User: The target is a putative toxin-antitoxin system toxin component, PIN family, from Actinomycetes.

Target sequence: MRRVLVDTNVVVSALIFPGSRPARALWTVIETERLVLTQWILDELRDVVGRKWPDRLSALDLFLGTVGYELLDAGSPGVEVRDVDDQRILDAAISGNVDVIVTGDKDFFALEIDRPLILTARDYLDSVAHQ

Starting minibinder: PSNAAKAAAFIATSAQFAKDRLKNPEEFEDDDYDKDSPDAKNKEKQLQRVLEFHREFIEKYLN

Modelled complex:
């Protein structure tokens, strides 16, 4: 069972757009893999939802508590990326031996690393559809 | 919790968020969502996609 980190924007898109690729990707991770989040991702999720849809914050909390996730420790500095928030996610994923990052953020795709695998929701779904 | 309980949580949560999106589609943009496709501009088709997605979950996990 792989440990799959799903970033903030994929989770938000999954909840807003039922039937979308982010929604199908998030559910596949929940059903068949191990969902991994960082405290930074959790804080950012609550910040985005609390600012845009404050009435839905309790729904977010119940959702995450029900589906469950592994909370990843903060990582050590390593491979540099441009965005500080992306740096926190990458450091945690490398230090924690995460298998996959599902993200739409193009800054991650410029990296020349072989682990974790860095996939869009579309590419993640394509990778599991042929299994 | 069971996959049925997780599926129920996912459906219930996405239905709450999707309700707001369907009322104001211009305010909810996503890079993976092609707003210019013929299906994206058809409100009835978008509602049908939401209903089909949730029905798939109900049939598969909740019976």
């Amino acid at each position: 069972m792989r440990r799959v980190l799903v970033d903030t924007n994929v989770v938000v898109s999954a909840l807003i757009f039922p039937g979308s690729r982010p929604a199908r990707a998030l559910w596949t991770v929940i059903e068949t893999e191990r969902l991994v989040l960082t405290q930074w991702i959790l804080d950012e999720l609550r910040d985005v939802v609390g600012r845009k849809w404050p009435d839905r914050l309790s729904a977010l909390d119940l959702f995450l508590g029900t589906v469950g996730y592994e909370l990843l420790d903060a990582g050590s500095p390593g491979v540099e990326v441009r965005d500080v928030d992306d740096q926190r996610i990458l450091d945690a994923a490398i230090s924690g031996n995460v298998d996959v990052i599902v993200t739409g953020d193009k800054d991650f795709f410029a990296l020349e690393i072989d682990r974790p695998l860095i996939l869009t929701a579309r590419d993640y779904l394509d990778s599991v559809a042929h299994q | 919790p069971s996959n049925a309980a997780k599926a129920a949580a996912f459906i219930a949560t996405s239905a709450q968020f999707a309700k707001d999106r369907l009322k104001n589609p211009e305010e909810f943009e996503d890079d993976d969502y092609d707003k210019d496709s013929p299906d994206a501009k058809n409100k009835e088709k978008q509602l049908q996609r939401v209903l089909e997605f949730h029905r798939e979950f109900i049939e598969k996990y909740l019976n």

Model: Every structure and effect discussed here is predicted, with no measurements behind it.

User: Quick sanity check on binder Asp31 to Tyr: gain, loss, or wash?

Model: A predicted gain. This loop aspartate has no steady partner, whereas tyrosine lies against target Val12, Ser13, Ile16, Lys52 and Trp53 and makes a backbone hydrogen bond to Ser13. The ring probably covers a partly hydrophobic patch that aspartate leaves open. This variant becomes the baseline.

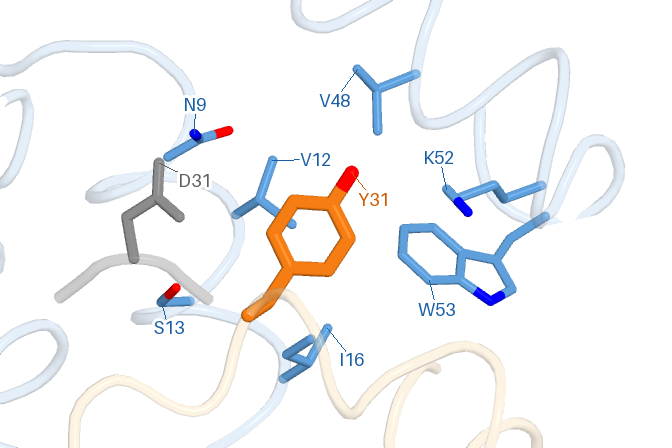
Asp31 to Tyr near target Val12, Ile16 and Trp53, with the old binder overlaid on the new pose, the old side chain gray, the new one orange and target residues blue. Dashes in these pictures mark polar contacts in a single prediction; the discussion ignores those that don't recur across predictions.

User: How would Tyr31 to Asn plus Tyr61 to His change the interaction with the target?

Model: They would be expected to weaken it. In the baseline, Tyr31 covers its patch and Tyr61, in helix 3, touches target Trp27 and hydrogen-bonds to Glu31. Smaller, more polar replacements may give up useful surface, but the variant cannot be placed reliably, so its contacts are unknown. The baseline stays.

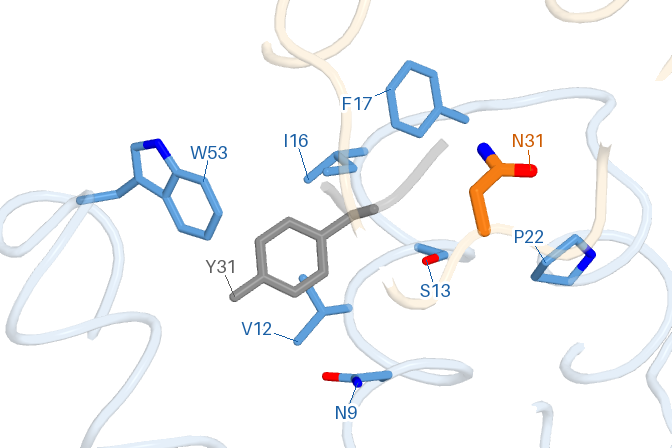
Tyr31 to Asn, overlaid on the earlier design's pose, near target Val12, Ile16 and Trp53.

User: Is Phe10 to Asn with Lys60 to Asn something I'd regret ordering, binding-wise?

Model: Probably; predicted binding gets far worse. Phe10, in helix 1, sits among target Ala23, Leu26, Trp27, Ile30 and Phe63, while Lys60, in helix 3, forms a salt bridge with target Glu31. Asparagine offers neither hydrophobic bulk nor charge, so either mutation could be responsible. The variant's binding position is uncertain, and neither is kept.

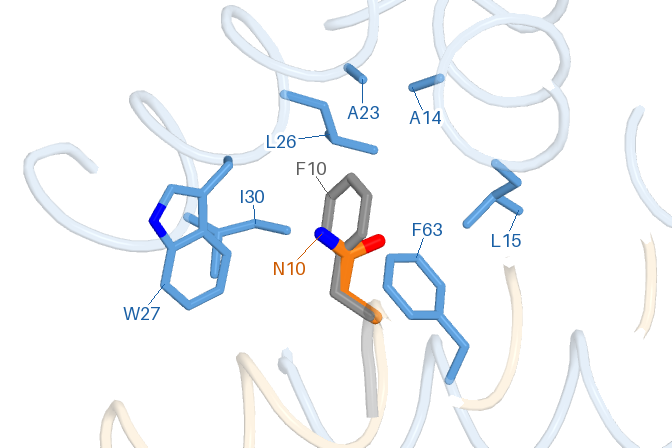
Phe10 to Asn among target Ala23, Trp27 and Phe63.

User: Is the variant with Asn3 to Leu and Glu27 to Leu a weaker or stronger partner for the target?

Model: Stronger, by prediction. Both original residues only graze the target. Leu3, in helix 1, now rests against target Trp27 and Glu31, and Leu27, in helix 2, against target Trp53. Leucine plausibly suits those tryptophan rings better than polar side chains do, though the two effects cannot be separated. Both join the baseline.

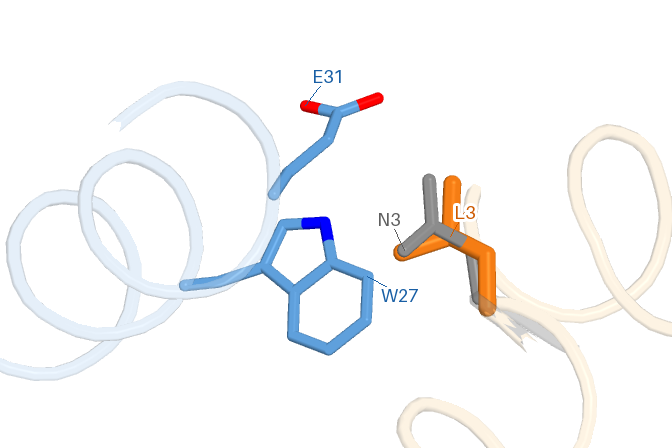
Asn3 to Leu beside target Trp27 and Glu31.

User: Lys6 to Ile with Gln16 to Asp: gain, loss, or wash?

Model: A predicted loss. Both lie in helix 1. Ile6 still touches target Trp27, Ile30 and Val67 but lacks lysine's hydrogen bond to the Val67 backbone. Asp16 adds a salt bridge to target Arg56, which glutamine only leans against. The missing hydrogen bond may outweigh that addition, though neither mutation is isolated. The baseline holds.

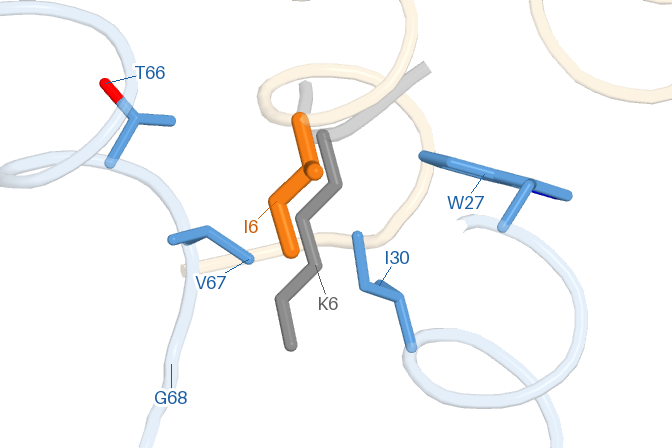
Lys6 to Ile near target Trp27, Ile30 and Val67.

User: How would Asp30 to Trp change the interaction?

Model: It would weaken it, according to the prediction. The loop aspartate forms a salt bridge with target Lys52, while tryptophan lies against Val48 and Lys52. Extra nonpolar surface seems a poor exchange for a polar partner to that lysine, so Asp30 stays.

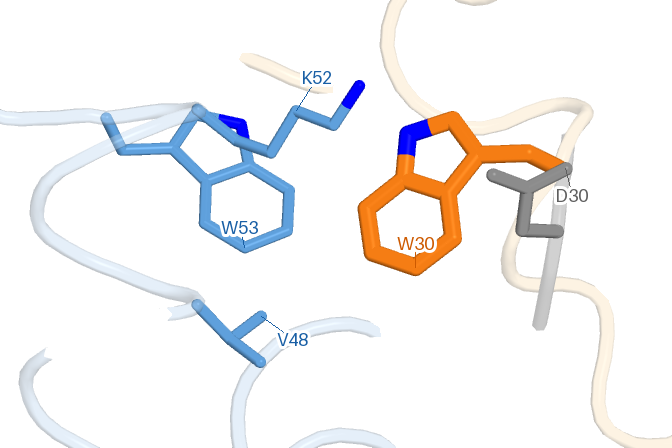
Asp30 to Trp beside target Val48, Lys52 and Trp53.

User: Would I regret ordering Phe57 to Ser?

Model: Probably; modelled binding gets worse. Phe57, in helix 3, rests on target Trp27, whereas serine makes no lasting contact. It is likely too small and polar to cover the indole ring, and the baseline is unchanged.

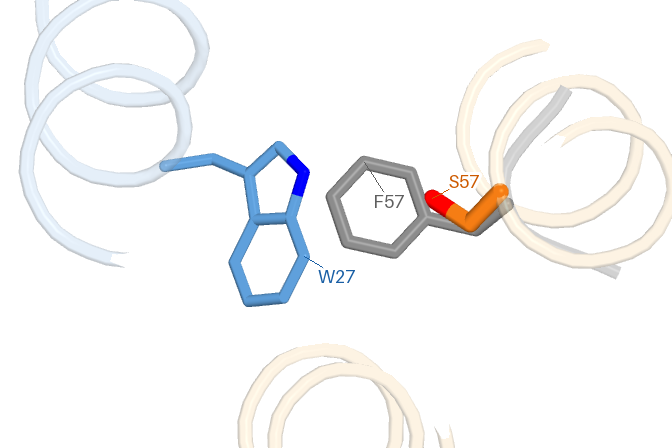
Phe57 to Ser beside target Trp27.

User: Do Ala7 to Tyr and Phe10 to Tyr together make a weaker or stronger partner?

Model: Weaker, the prediction suggests. In helix 1, Tyr7 touches target Trp27 just as alanine does. Tyr10 gains a hydrogen bond to the backbone of target Ala14 and reaches Pro18, but leaves Ala23. Burying a hydroxyl may be costly, or the added bulk at position 7 may shift the helix. Neither is carried forward.

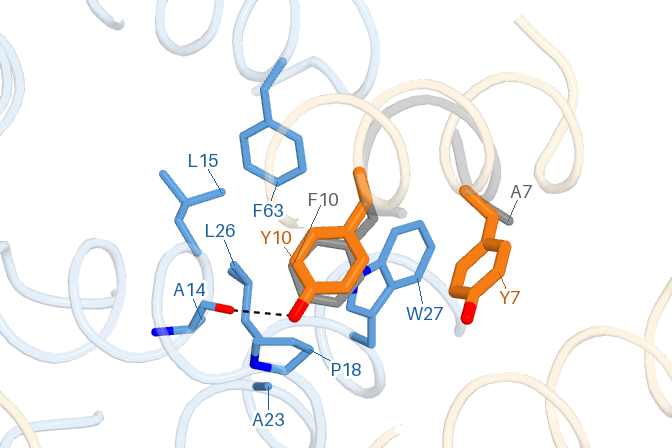
Phe10 to Tyr and Ala7 to Tyr near target Ala14, Trp27 and Phe63.

User: Quick check on Lys6 to Thr plus His54 to Trp: gain, loss, or wash?

Model: A computed loss. Thr6 hydrogen-bonds to the backbone of target Thr66 instead of Val67 and no longer reaches Ile30. Trp54, in helix 3, touches target Pro18 as histidine does. Both variants replacing Lys6 fare worse, which suggests that its reach matters, but each carries another mutation. The baseline stands.

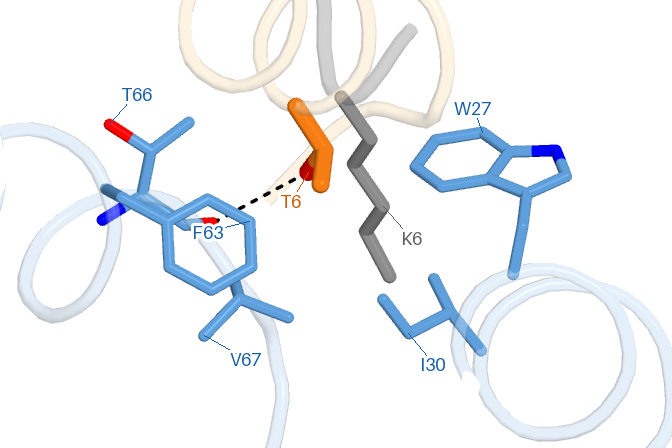
Lys6 to Thr near target Ile30, Thr66 and Val67.

User: What would Thr13 to Leu with Asp32 to Glu do to the interaction?

Model: They are predicted to strengthen it. Thr13, in helix 1, touches target Leu15 and Phe63; leucine keeps those and adds Ala59 and Leu60. Loop residue 32 only brushes the target in either form. Better filling of a hydrophobic pocket at position 13 is the likelier explanation, although the pair does not prove it. Both enter the baseline.

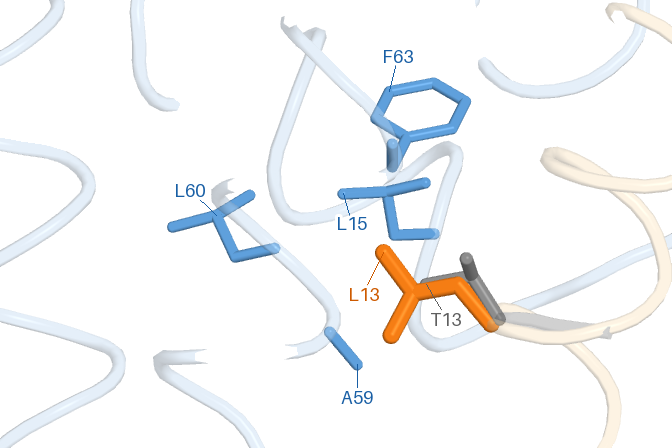
Thr13 to Leu among target Leu15, Ala59, Leu60 and Phe63.

User: Is Asp20 to Pro with Tyr61 to Phe an order I'd regret?

Model: Probably; expected binding drops. Proline gives up Asp20's salt bridge to target Arg56 and may also distort helix 1. Phe61 still lies against target Trp27 and Glu31, but without the hydroxyl it loses the hydrogen bonds to them. Either loss could matter, and neither mutation is kept.

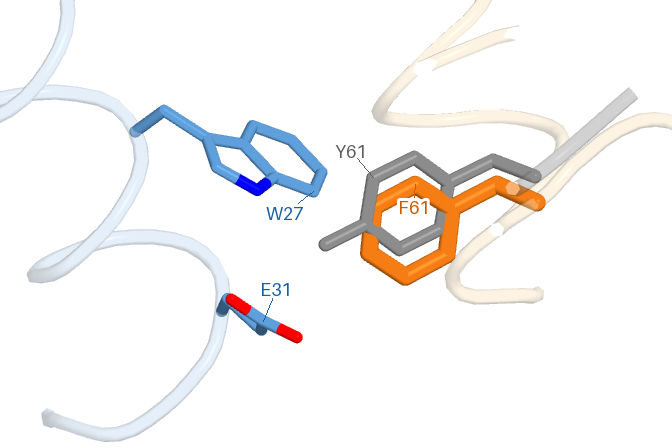
Tyr61 to Phe beside target Trp27 and Glu31.

User: Is the Arg21 to Phe variant a weaker or stronger partner?

Model: Weaker, as modelled. Arg21, in helix 1, lies against target Phe17, which the new ring hardly reaches. A long, flexible side chain apparently fits here better than a rigid aromatic one, even beside an aromatic partner. Arg21 stays.

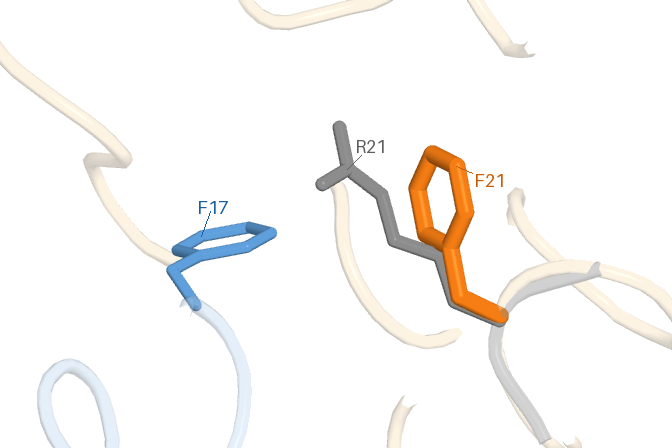
Arg21 to Phe beside target Phe17.

User: Leu27 to Met plus Phe53 to Glu: gain, loss, or wash?

Model: A predicted loss. Phe53, in helix 3, spans target Pro18, Gly19, Ala23 and Arg24, while glutamate merely skims Gly19. Met27 touches target Lys52 but loses leucine's backbone hydrogen bond to it and the contact with Trp53. Lost nonpolar coverage at either site could explain the result. The baseline remains.

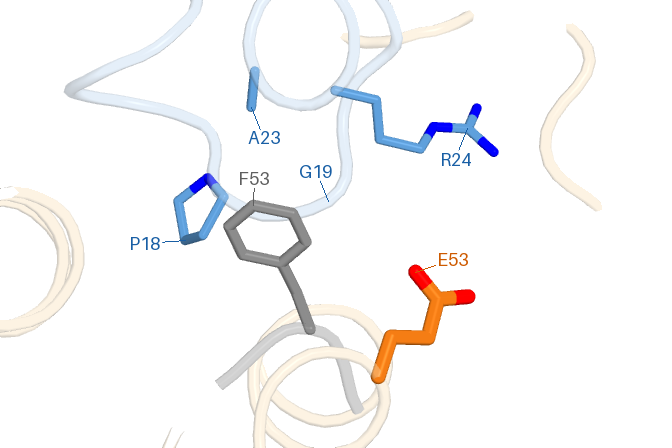
Phe53 to Glu near target Pro18, Gly19, Ala23 and Arg24.

User: How would Phe57 to Leu change the interaction?

Model: It would be expected to strengthen it greatly. Both side chains rest on target Trp27. Elsewhere, binder Phe10 gains contact with target Ile30 and binder Tyr61 loses its hydrogen bond to Trp27, shifts that do not explain so large a gain. Given the serine result, this position seems to need a hydrophobic group, with leucine perhaps fitting more easily than a ring. Leu57 joins the baseline.

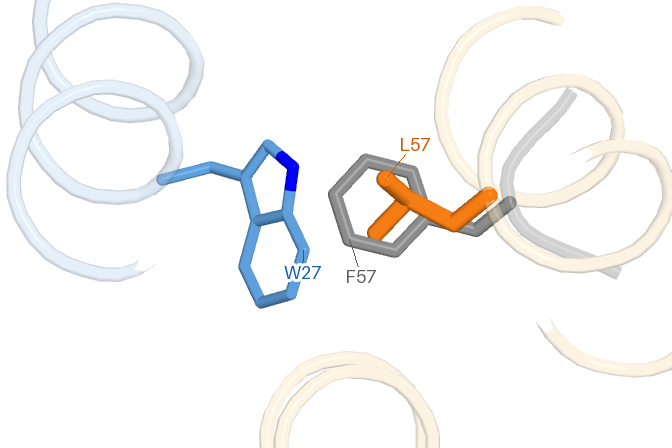
Phe57 to Leu beside target Trp27.

User: Would I regret Leu13 to Gly, binding-wise?

Model: Very likely; predicted binding gets far worse. Glycine loses leucine's contacts with target Leu15, Ala59, Leu60 and Phe63. It presumably leaves the pocket empty and may loosen helix 1 too. As a lone mutation, it supports the importance of Leu13, which stays.

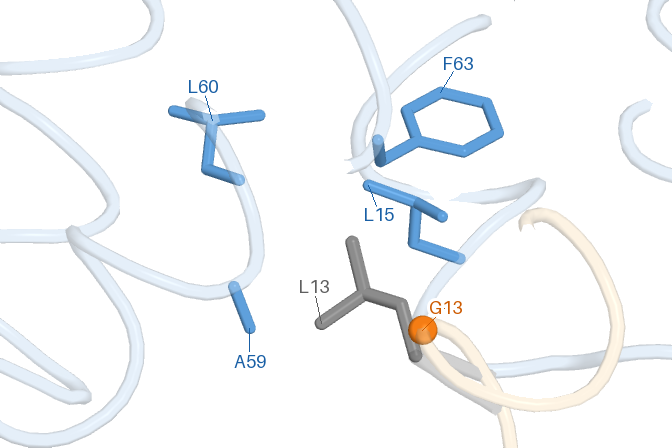
Leu13 to Gly among target Leu15, Ala59, Leu60 and Phe63.

User: Is the Gln16 to Leu variant a weaker or stronger partner?

Model: Apparently neither, by prediction. Leucine keeps glutamine's contact with target Arg56 but loses the hydrogen bond. That bond may be worth little, perhaps because binder Asp20 already pairs with the same arginine. The baseline keeps Gln16.

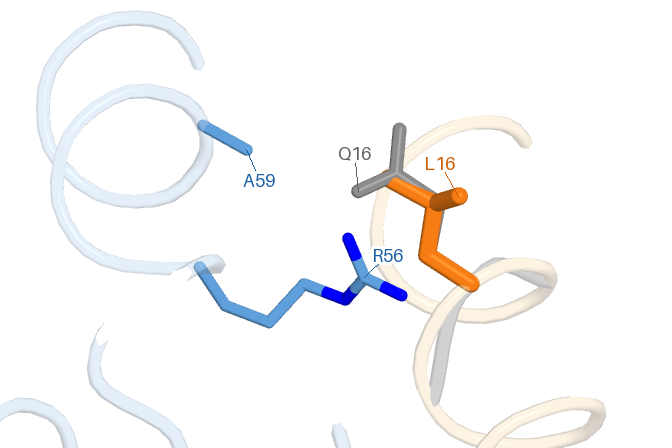
Gln16 to Leu near target Arg56 and Ala59.

User: Sanity check on Asp30 to Ser: gain, loss, or wash?

Model: A computed wash. The salt bridge to target Lys52 becomes a hydrogen bond. Taken with the tryptophan variant, this suggests that a small polar partner is enough, charged or not. Asp30 is retained.

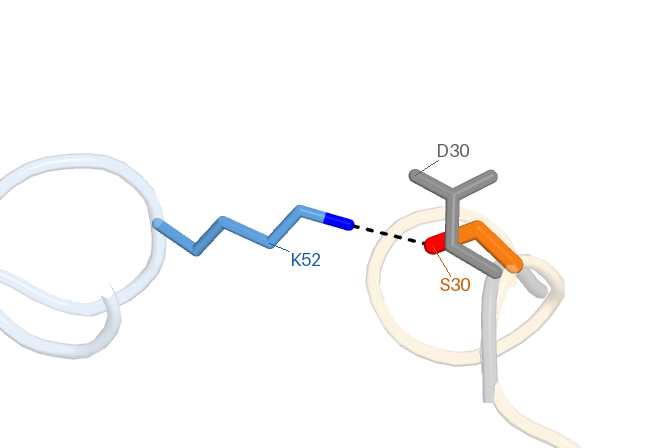
Asp30 to Ser beside target Lys52.

User: How would Leu13 to Phe with Leu27 to Tyr change the interaction?

Model: They are predicted to weaken it sharply. Phe13 meets the same target residues as leucine: Leu15, Ala59, Leu60 and Phe63. Tyr27 touches target Lys52 and Trp53 without the backbone hydrogen bond, and binder Tyr31 loses contact with target Phe17 and Trp53. The larger rings may crowd the pocket or displace the loop, but the contacts do not settle which. Neither is kept.

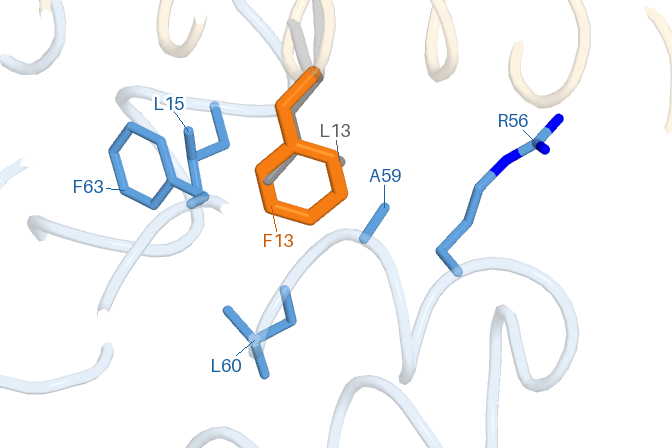
Leu13 to Phe among target Leu15, Ala59, Leu60 and Phe63.

User: Which design comes out best overall?

Model: The current baseline, carrying Asn3 to Leu, Thr13 to Leu, Glu27 to Leu, Asp31 to Tyr, Asp32 to Glu and Phe57 to Leu. It is predicted to bind far better than the start, with a confidently modelled interface.

Its sequence: PSLAAKAAAFIALSAQFAKDRLKNPELFEDYEYDKDSPDAKNKEKQLQRVLEFHRELIEKYLN

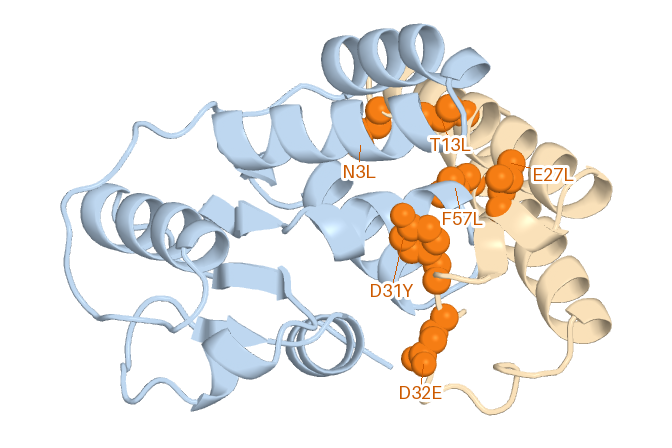
The whole final complex, with the target pale blue, the binder pale orange and side chains that differ from the start as orange spheres.

User: What does this target want from a binder?

Model: The predictions favor hydrophobic side chains of well-matched size. The clearest cases are binder Leu13 in the pocket around target Leu15 and Phe63, binder Leu57 against target Trp27, and binder Tyr31 over target Val12, Ile16 and Trp53. Paired mutations also point, less firmly, to Phe10, Phe53, Leu3 and Leu27 on the binder. Binder Phe17 and Phe28 cover target Ile16 and Trp53, though no variant tests them.

Around that core, the predictions favor a long side chain like binder Arg21 against target Phe17 and a small polar residue at binder position 30 facing target Lys52. More tentatively, they favor binder Lys6 reaching the backbone of target Val67, binder Asp20 pairing with target Arg56, and binder Lys60 and Tyr61 engaging target Glu31. Binder position 16 accepts glutamine or leucine.

They disfavor small or polar replacements at the hydrophobic anchors, and large rings at binder positions 21 and 30. Where leucine already fits, added bulk is best avoided.